The target was a bacterial ferrous iron transporter FeoA-like domain-containing protein.

Target sequence: MPLAMVACGETRTIQSFNGDENLKQHLLDIGLVPGEKVEVIGENSSGLILKIKGVRLALNRGLAQRITVY

Starting nanobody, numbered sequentially: QVQLVESGGALVQPGGSLRLSCAASGFTSSIYLYRWYRQAPGKEREWVAGIQKRGGETSYEDSVKGRFTISRDDARNTVYLQMNSLKPEDTAVYYCAANDPSGSGGGRSYRYWGQGTQVTVSS

Predicted complex (target, then binder):
Amino acid sequence: MPLAMVACGETRTIQSFNGDENLKQHLLDIGLVPGEKVEVIGENSSGLILKIKGVRLALNRGLAQRITVY
Amino acid sequence: QVQLVESGGALVQPGGSLRLSCAASGFTSSIYLYRWYRQAPGKEREWVAGIQKRGGETSYEDSVKGRFTISRDDARNTVYLQMNSLKPEDTAVYYCAANDPSGSGGGRSYRYWGQGTQVTVSS
């Protein structure tokens, strides 16, 4: 399931990424790592607001579409 | 009371088509995400398709991509799943899910499920 389809209040585990290698490295650097838990805490016109290890992260919907979760 | 009611499940031949409906009622705010799931006998419930209110963005599980189309009618609080080129492996109970963005019962977003509608693809 794409992260973009995870609802507010739901927690999922990052499985993999689809996209170019530069984008994948950037997502890894900001904490979006396979095996990590991610909570969706908000949704707005810009995208999703995530919580990962207590840190809030804004993520564009197009990027969230490329992240597969369990 | 919040309620989701699926309908449109039937027995069809391989290659046939069906349109499922999921009518939502009792929500106090606009639903921002609808999802379809399915569960075949003896298997885990799996995500099939989703549609967001914002931008109308849709996504599909790989096995149904190009065959299934999700859509919504906001005036009727209804989401649809158009299923084309049906295969025996599409046989399952199909469930609609929606989330209340305001959260109820403790101030968290709450996911609601329908009772399901049976789709059987058999020759």

All structures and outcomes described here were computed, and none was measured.

## Variant 1: Leu33Trp+Gln52Asp+Arg54Gln

Leu33Trp+Gln52Asp+Arg54Gln was predicted to bind far more weakly than the starting nanobody, the first reference. Binder Leu33 had rested against target Met5 and Ala7, Gln52 had hydrogen-bonded to target Ala4 and Arg61, and Arg54 had formed a salt bridge with target Glu43. The variant could not be placed reliably, and no single substitution could be blamed.

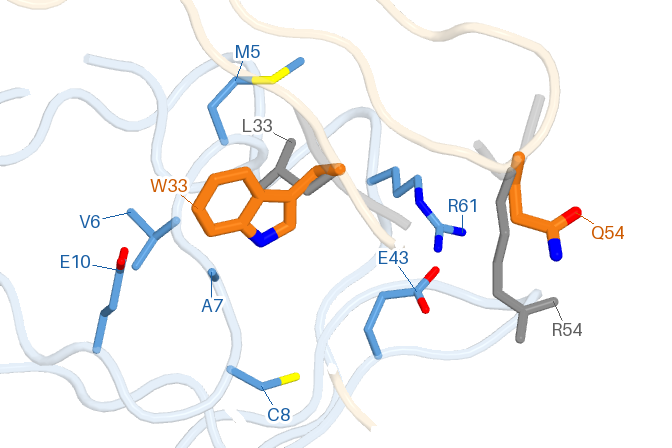
Arg54Gln and Leu33Trp overlaid on the reference pose near target Met5, Ala7 and Glu43, with old side chains gray, new ones orange and target residues blue. Here and below, any dashes link polar atoms that lie close in one sampled model; the text counts only contacts that most of the models share.

## Variant 2: Arg35Tyr+Ser59Arg+Ser109Thr

Predicted affinity was much lower with Arg35Tyr+Ser59Arg+Ser109Thr. Binder Arg35 had paired with target Glu10, while the two serines had hydrogen-bonded to target Gln65 and Cys8, respectively. No dependable pose emerged, but tyrosine cannot supply arginine's positive charge, which may have contributed.

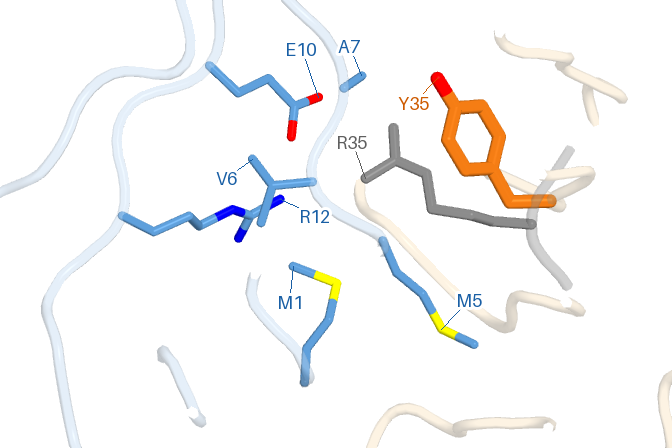
Arg35Tyr beside target Met5, Glu10 and Arg12.

## Variant 3: Gly50Glu+Arg111Lys

Gly50Glu+Arg111Lys was expected to hurt binding severely. Binder Gly50 had grazed target Met5, and Arg111 had formed a salt bridge with target Glu10. Glutamate may have crowded the methionine, or the shorter lysine may have paired less well; the modelled complex was too uncertain to tell.

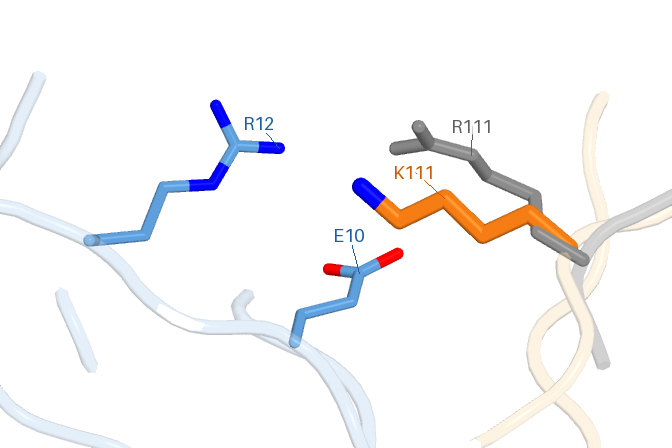
Arg111Lys overlaid on the reference pose, with target Glu10 and Arg12.

## Variant 4: Arg54Ser

Arg54Ser left predicted binding essentially unchanged and was not kept. Serine made no consistent contact, giving up this CDR2 arginine's salt bridge to target Glu43 and its packing against Asn44, Ser45 and Arg61. Relief of repulsion from target Arg61 may have offset those losses.

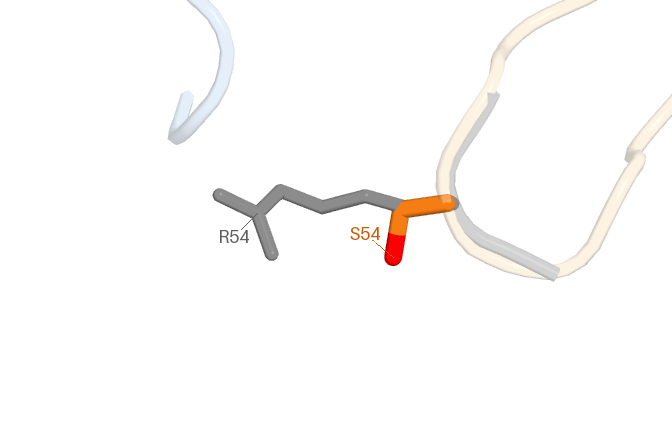
Arg54Ser, with the reference overlaid on the new pose and no target residue near enough to draw.

## Variant 5: Tyr32Ile+Thr58His

Predicted binding was reduced by Tyr32Ile+Thr58His. Binder Tyr32, in CDR1, had hydrogen-bonded to the target Cys8 backbone and lain against Cys8 and Glu43, whereas binder Thr58 had only skimmed the target. The tyrosine seemed the greater loss, though the new geometry was unresolved.

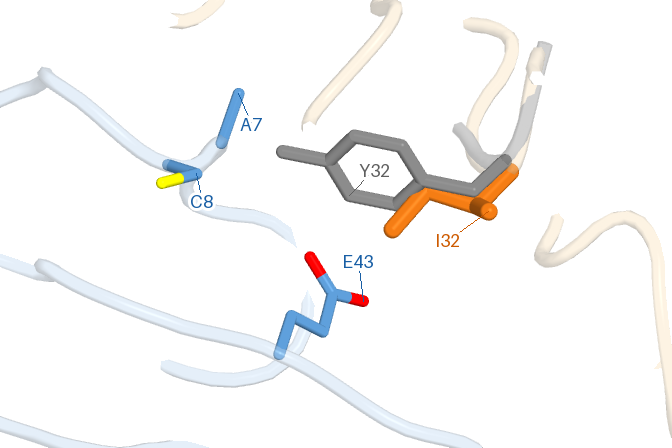
Tyr32Ile near target Ala7, Cys8 and Glu43.

## Variant 6: Tyr32Ile

Tyr32Ile alone also lowered predicted affinity, so the histidine was not needed for a decline. The pose was again uncertain. Isoleucine is hydrophobic but has neither tyrosine's reach nor its hydroxyl, which probably mattered for engaging target Cys8.

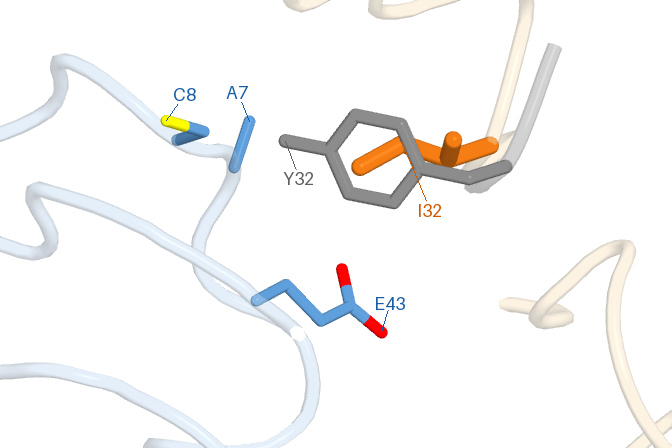
The single substitution Tyr32Ile, with target Ala7, Cys8 and Glu43.

## Variant 7: Gly50Glu+Ile51Ala

Gly50Glu+Ile51Ala was predicted to weaken binding greatly. Both CDR2 residues had made only marginal contact with target Met5, so lost contacts explained little, and no reliable pose was found. A second decline involving Gly50Glu suggested intolerance of bulk or charge there, although Ile51Ala could have loosened the nanobody's own packing.

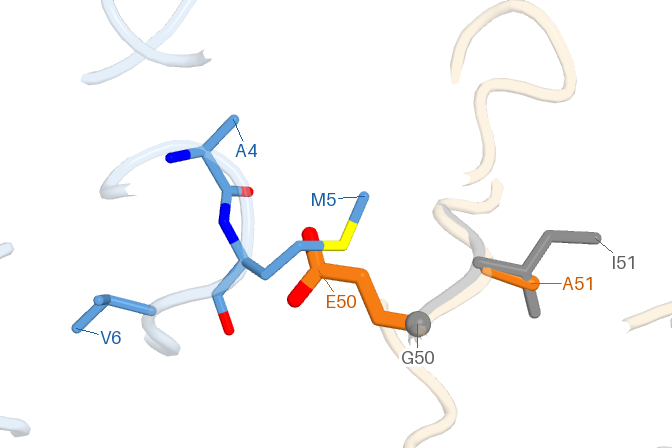
Gly50Glu and Ile51Ala overlaid on the reference pose near target Ala4, Met5 and Val6.

## Variant 8: Thr58Ala

With Thr58Ala, predicted affinity stayed about level, and the reference was retained. Threonine had brushed target Met5 and Gln65, and alanine still brushed Gln65. This side chain apparently contributed little.

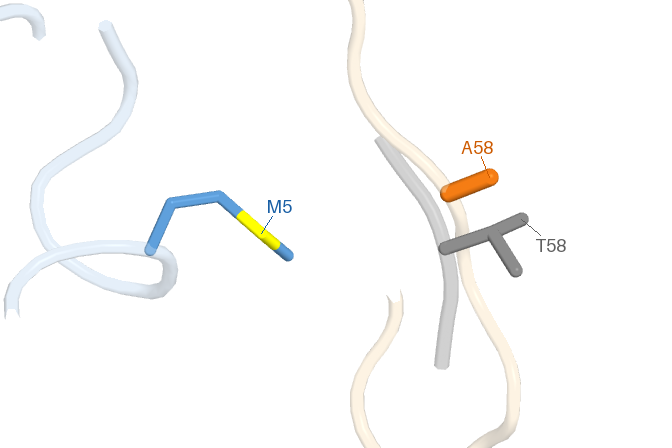
Thr58Ala beside target Met5.

## Variant 9: Gln52Phe+Ser59Tyr

Gln52Phe+Ser59Tyr was expected to hurt binding. Phenylalanine cannot make glutamine's side-chain hydrogen bonds, and tyrosine added bulk where binder Ser59 had fitted against target Pro2 and Met5. Without a trustworthy pose, either explanation remained possible.

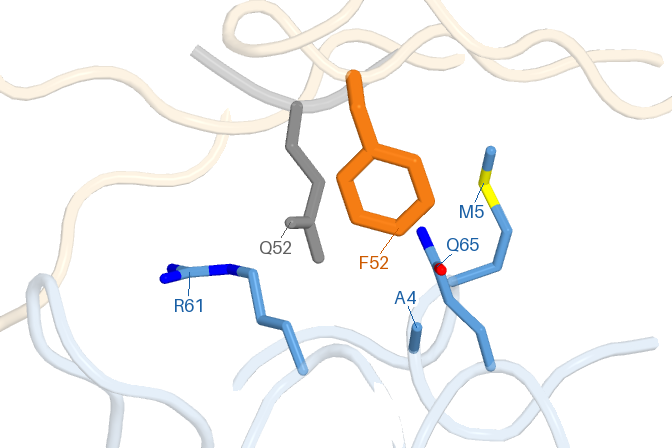
Gln52Phe among target Ala4, Met5, Arg61 and Gln65.

## Variant 10: Tyr32Ser+Glu57Val+Ser59Gly

Tyr32Ser+Glu57Val+Ser59Gly improved predicted binding and became the reference. Binder Val57 packed against target Met5, which glutamate had scarcely reached. Ser32 hydrogen-bonded to target Glu43 instead of Cys8, and Gly59 gave up serine's bond to target Gln65. Elsewhere, binder Pro101 met target Cys8, and binder Arg54 lost its salt bridge. A nonpolar neighbour for the methionine plausibly outweighed the losses, but no substitution was tested separately.

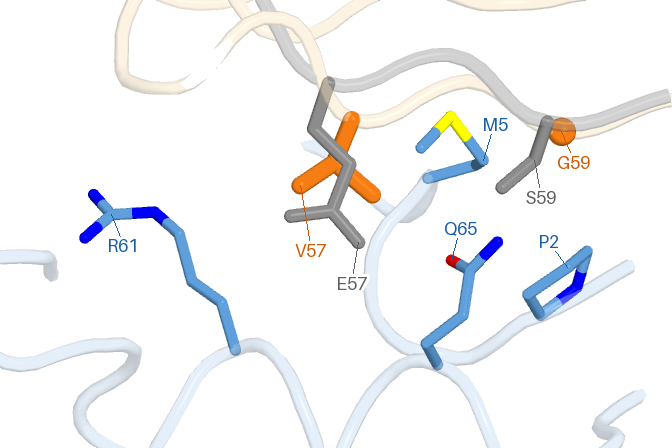
Glu57Val and Ser59Gly near target Pro2, Met5, Arg61 and Gln65.

## Variant 11: Ser32Tyr+Val57Leu

Predicted affinity was higher with Ser32Tyr+Val57Leu, and both were carried forward alongside Gly59. The restored tyrosine recovered its bond to the target Cys8 backbone and its packing against Cys8 and Glu43. Leucine leaned on target Arg61, where valine had met Met5. Binder Arg54 regained its salt bridge, while Pro101 lost its packing. Either substitution could have supplied the gain.

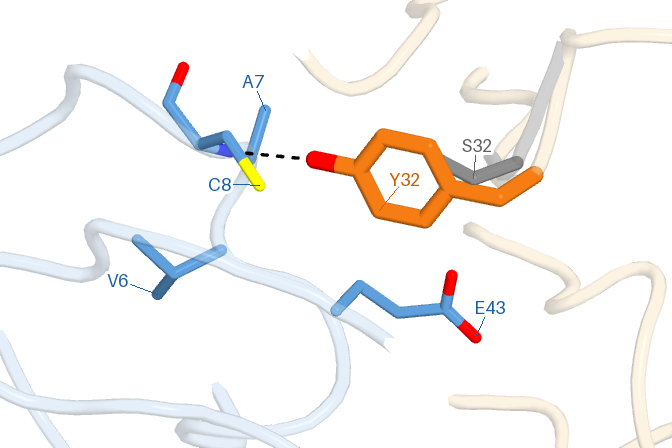
Ser32Tyr beside target Ala7, Cys8 and Glu43.

## Variant 12: Leu33Tyr

Leu33Tyr sharply reduced predicted binding relative to the new reference. This CDR1 leucine had sat against the nonpolar side chains of target Met5 and Ala7. The variant had no well-defined placement, but a larger ring with a polar tip probably suited that patch poorly.

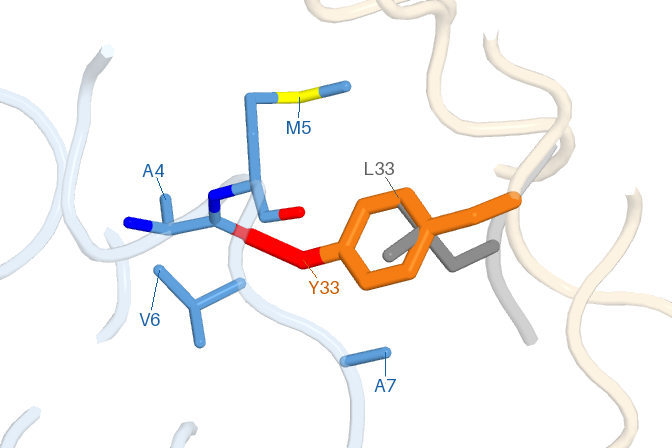
Leu33Tyr near target Ala4, Met5 and Ala7.

## Variant 13: Gly50Leu+Arg111Ser

Gly50Leu+Arg111Ser gave far lower predicted affinity. Serine removed the charge that had paired with target Glu10, and leucine added bulk near target Met5. The pose was unreliable. Since charged and nonpolar replacements of binder Gly50 both accompanied large declines, limited space was a reasonable inference, though never isolated.

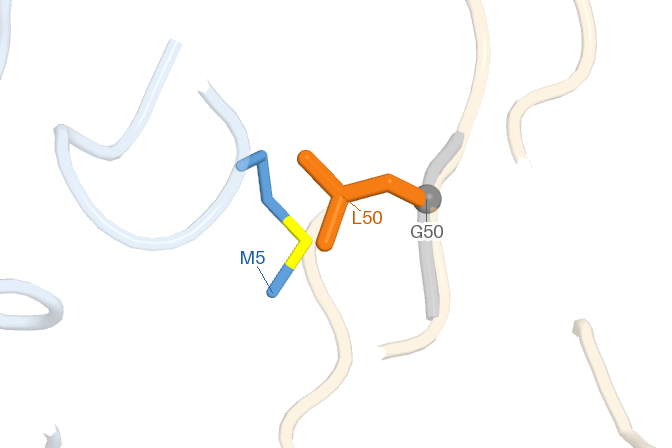
Gly50Leu overlaid on the reference pose beside target Met5.

## Variant 14: Gln52Trp+Arg54Asn+Gly59Leu

Gln52Trp+Arg54Asn+Gly59Leu was expected to hurt binding badly. It replaced the glutamine bonded to target Ala4 and Arg61, the arginine paired with target Glu43, and the glycine near target Pro2. Binder Arg54 had earlier been dispensable, so the two bulky additions were likelier causes, although no credible pose showed this.

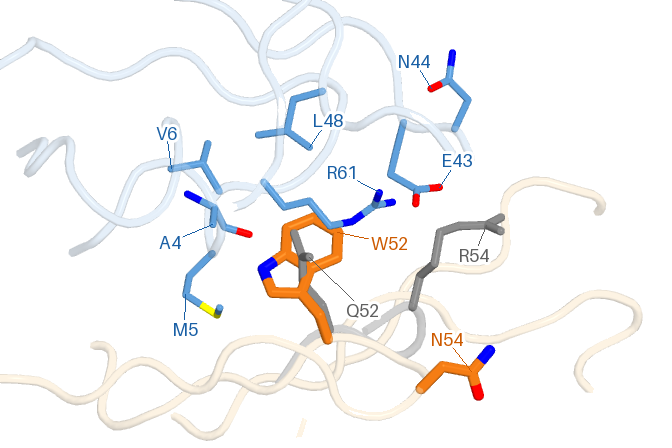
Gln52Trp and Arg54Asn overlaid on the reference pose near target Ala4, Glu43 and Arg61.

## Variant 15: Gln52Tyr

Gln52Tyr was predicted to strengthen binding greatly and joined the reference. Tyrosine kept the hydrogen bond to the target Ala4 backbone and lost the one to Arg61, but packed against Ala4, Met5, Glu43 and Arg61. Binder Tyr110 also settled against target Cys8, while binder Arg54 lost its salt bridge.

The likely advantage was a broad ring that still offered a hydrogen-bonding tip. Phenylalanine lacks that hydroxyl and tryptophan is larger, though both had been tried only with other substitutions.

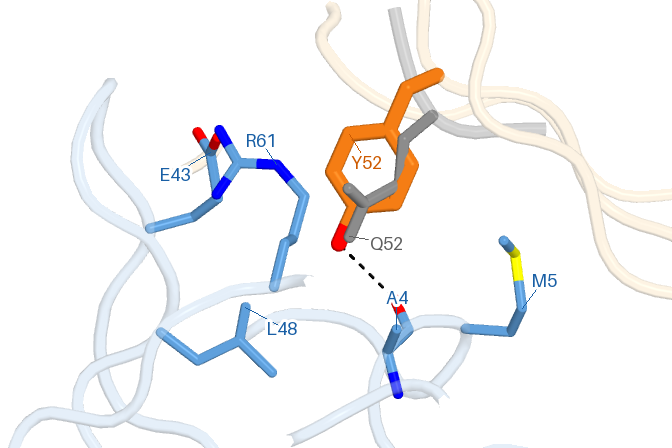
Gln52Tyr among target Ala4, Met5, Glu43, Leu48 and Arg61.

## Variant 16: Tyr52Ser+Pro101Ser

Predicted binding fell steeply with Tyr52Ser+Pro101Ser. Neither serine held a lasting contact, and binder Leu57 and Tyr110 lost their packing against target Met5 and Cys8, respectively. Proline had only grazed the target, so removing tyrosine probably dominated. The salt bridge from binder Arg54 returned but did not compensate.

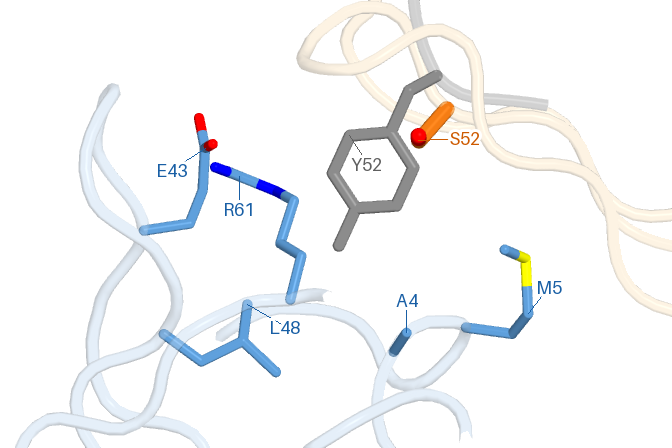
Tyr52Ser near target Ala4, Met5, Glu43 and Arg61.

## Variant 17: Thr58Ser+Asn99Val

Thr58Ser+Asn99Val was predicted to weaken binding. Binder residue 58 kept its backbone hydrogen bond to target Gln65, and valine touched target Ala7 as asparagine had. In CDR3, Ser109 replaced Tyr110 against target Cys8. These contacts did not clearly explain the decline.

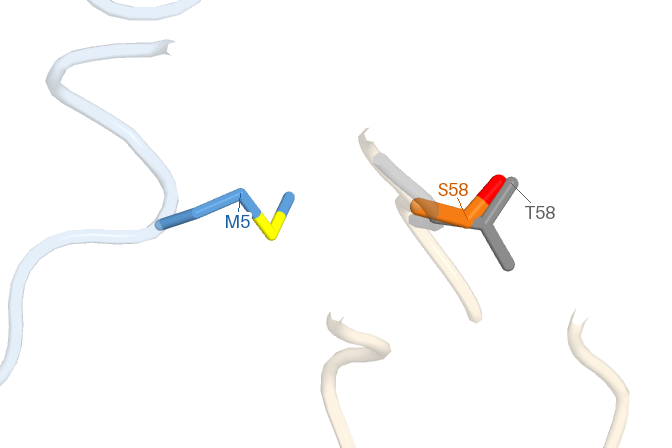
Thr58Ser beside target Met5.

## Variant 18: Tyr52Ser+Leu57Ser+Gly59Ser

For Tyr52Ser+Leu57Ser+Gly59Ser, predicted affinity was much lower. The tyrosine's contacts vanished, leucine's packing against target Met5, Arg61 and Gln65 largely disappeared, and the nanobody shifted. Binder Ser59 regained its original contacts, including the bond to target Gln65, but Thr58 lost its own. Small polar groups apparently could not replace the lost packing surface.

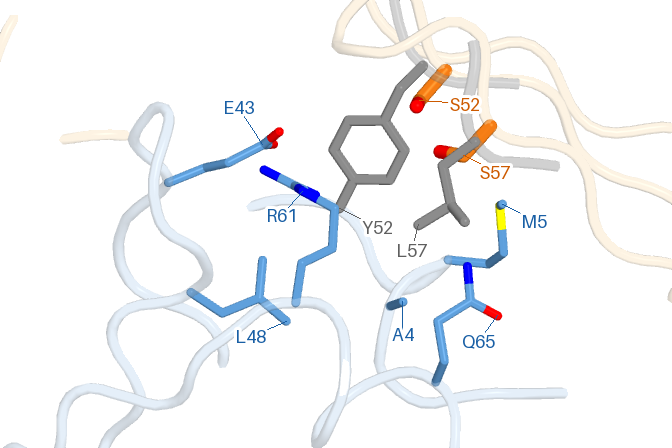
Tyr52Ser and Leu57Ser with target Ala4, Met5, Arg61 and Gln65.

## Variant 19: Tyr32Thr

Tyr32Thr reduced predicted binding and was not adopted. Threonine touched and hydrogen-bonded to target Glu43 but no longer engaged Cys8. Binder Tyr52 and Tyr110 also lost packing against target Glu43 and Cys8, respectively. A short side chain seemed unable to span both target residues, as with Ser32, whose variant may have gained through its other substitutions.

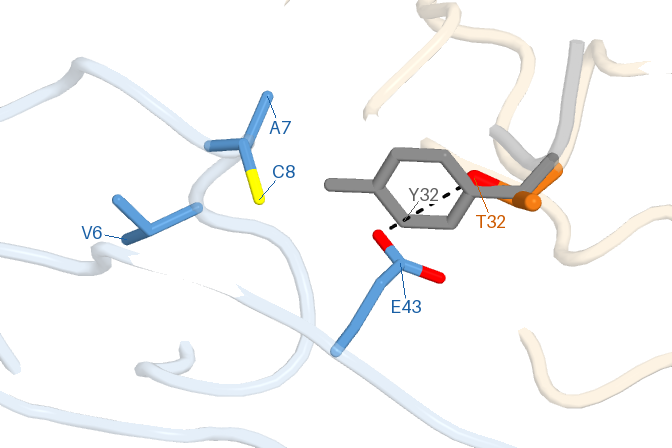
Tyr32Thr near target Ala7, Cys8 and Glu43.

## The final design and what the predictions favored

The best design was variant 15, carrying Gln52Tyr+Glu57Leu+Ser59Gly relative to the start, with much higher predicted affinity and a confidently modelled interface.

Final sequence: QVQLVESGGALVQPGGSLRLSCAASGFTSSIYLYRWYRQAPGKEREWVAGIYKRGGLTGYEDSVKGRFTISRDDARNTVYLQMNSLKPEDTAVYYCAANDPSGSGGGRSYRYWGQGTQVTVSS

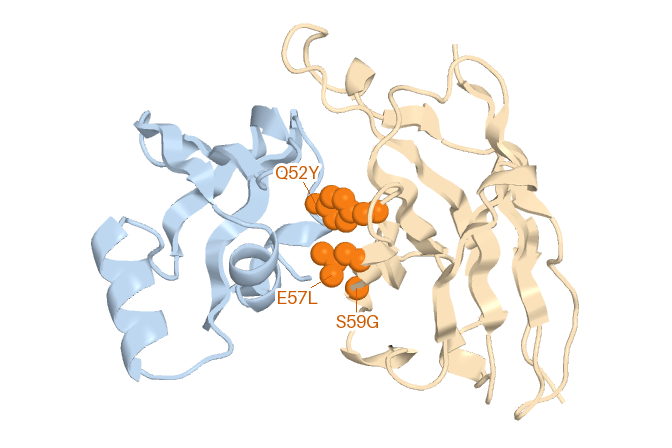
The final complex, with the target pale blue, the binder pale orange and side chains that differ from the start as orange spheres.

The predictions favored surrounding target Met5 with nonpolar surface from binder Leu33, framework Trp47, Tyr52 and Leu57. They also favored tyrosines at binder positions 32 and 52, each combining packing with a hydrogen bond to the target backbone; single substitutions supported both. Binder Arg35 and Arg111 supplied positive charge opposite target Glu10, and Asn99 and Tyr110 covered target Ala7 through Gly9, although their individual contributions were not isolated.

The predictions disfavored tyrosine at binder position 33 and isoleucine or threonine at 32. Combined substitutions suggested, less firmly, keeping both arginines and Gly50, keeping position 59 small, and avoiding serine at 52. Binder Arg54 and Thr58 each tolerated a smaller side chain in the starting design, so even a modelled salt bridge was not always worth preserving.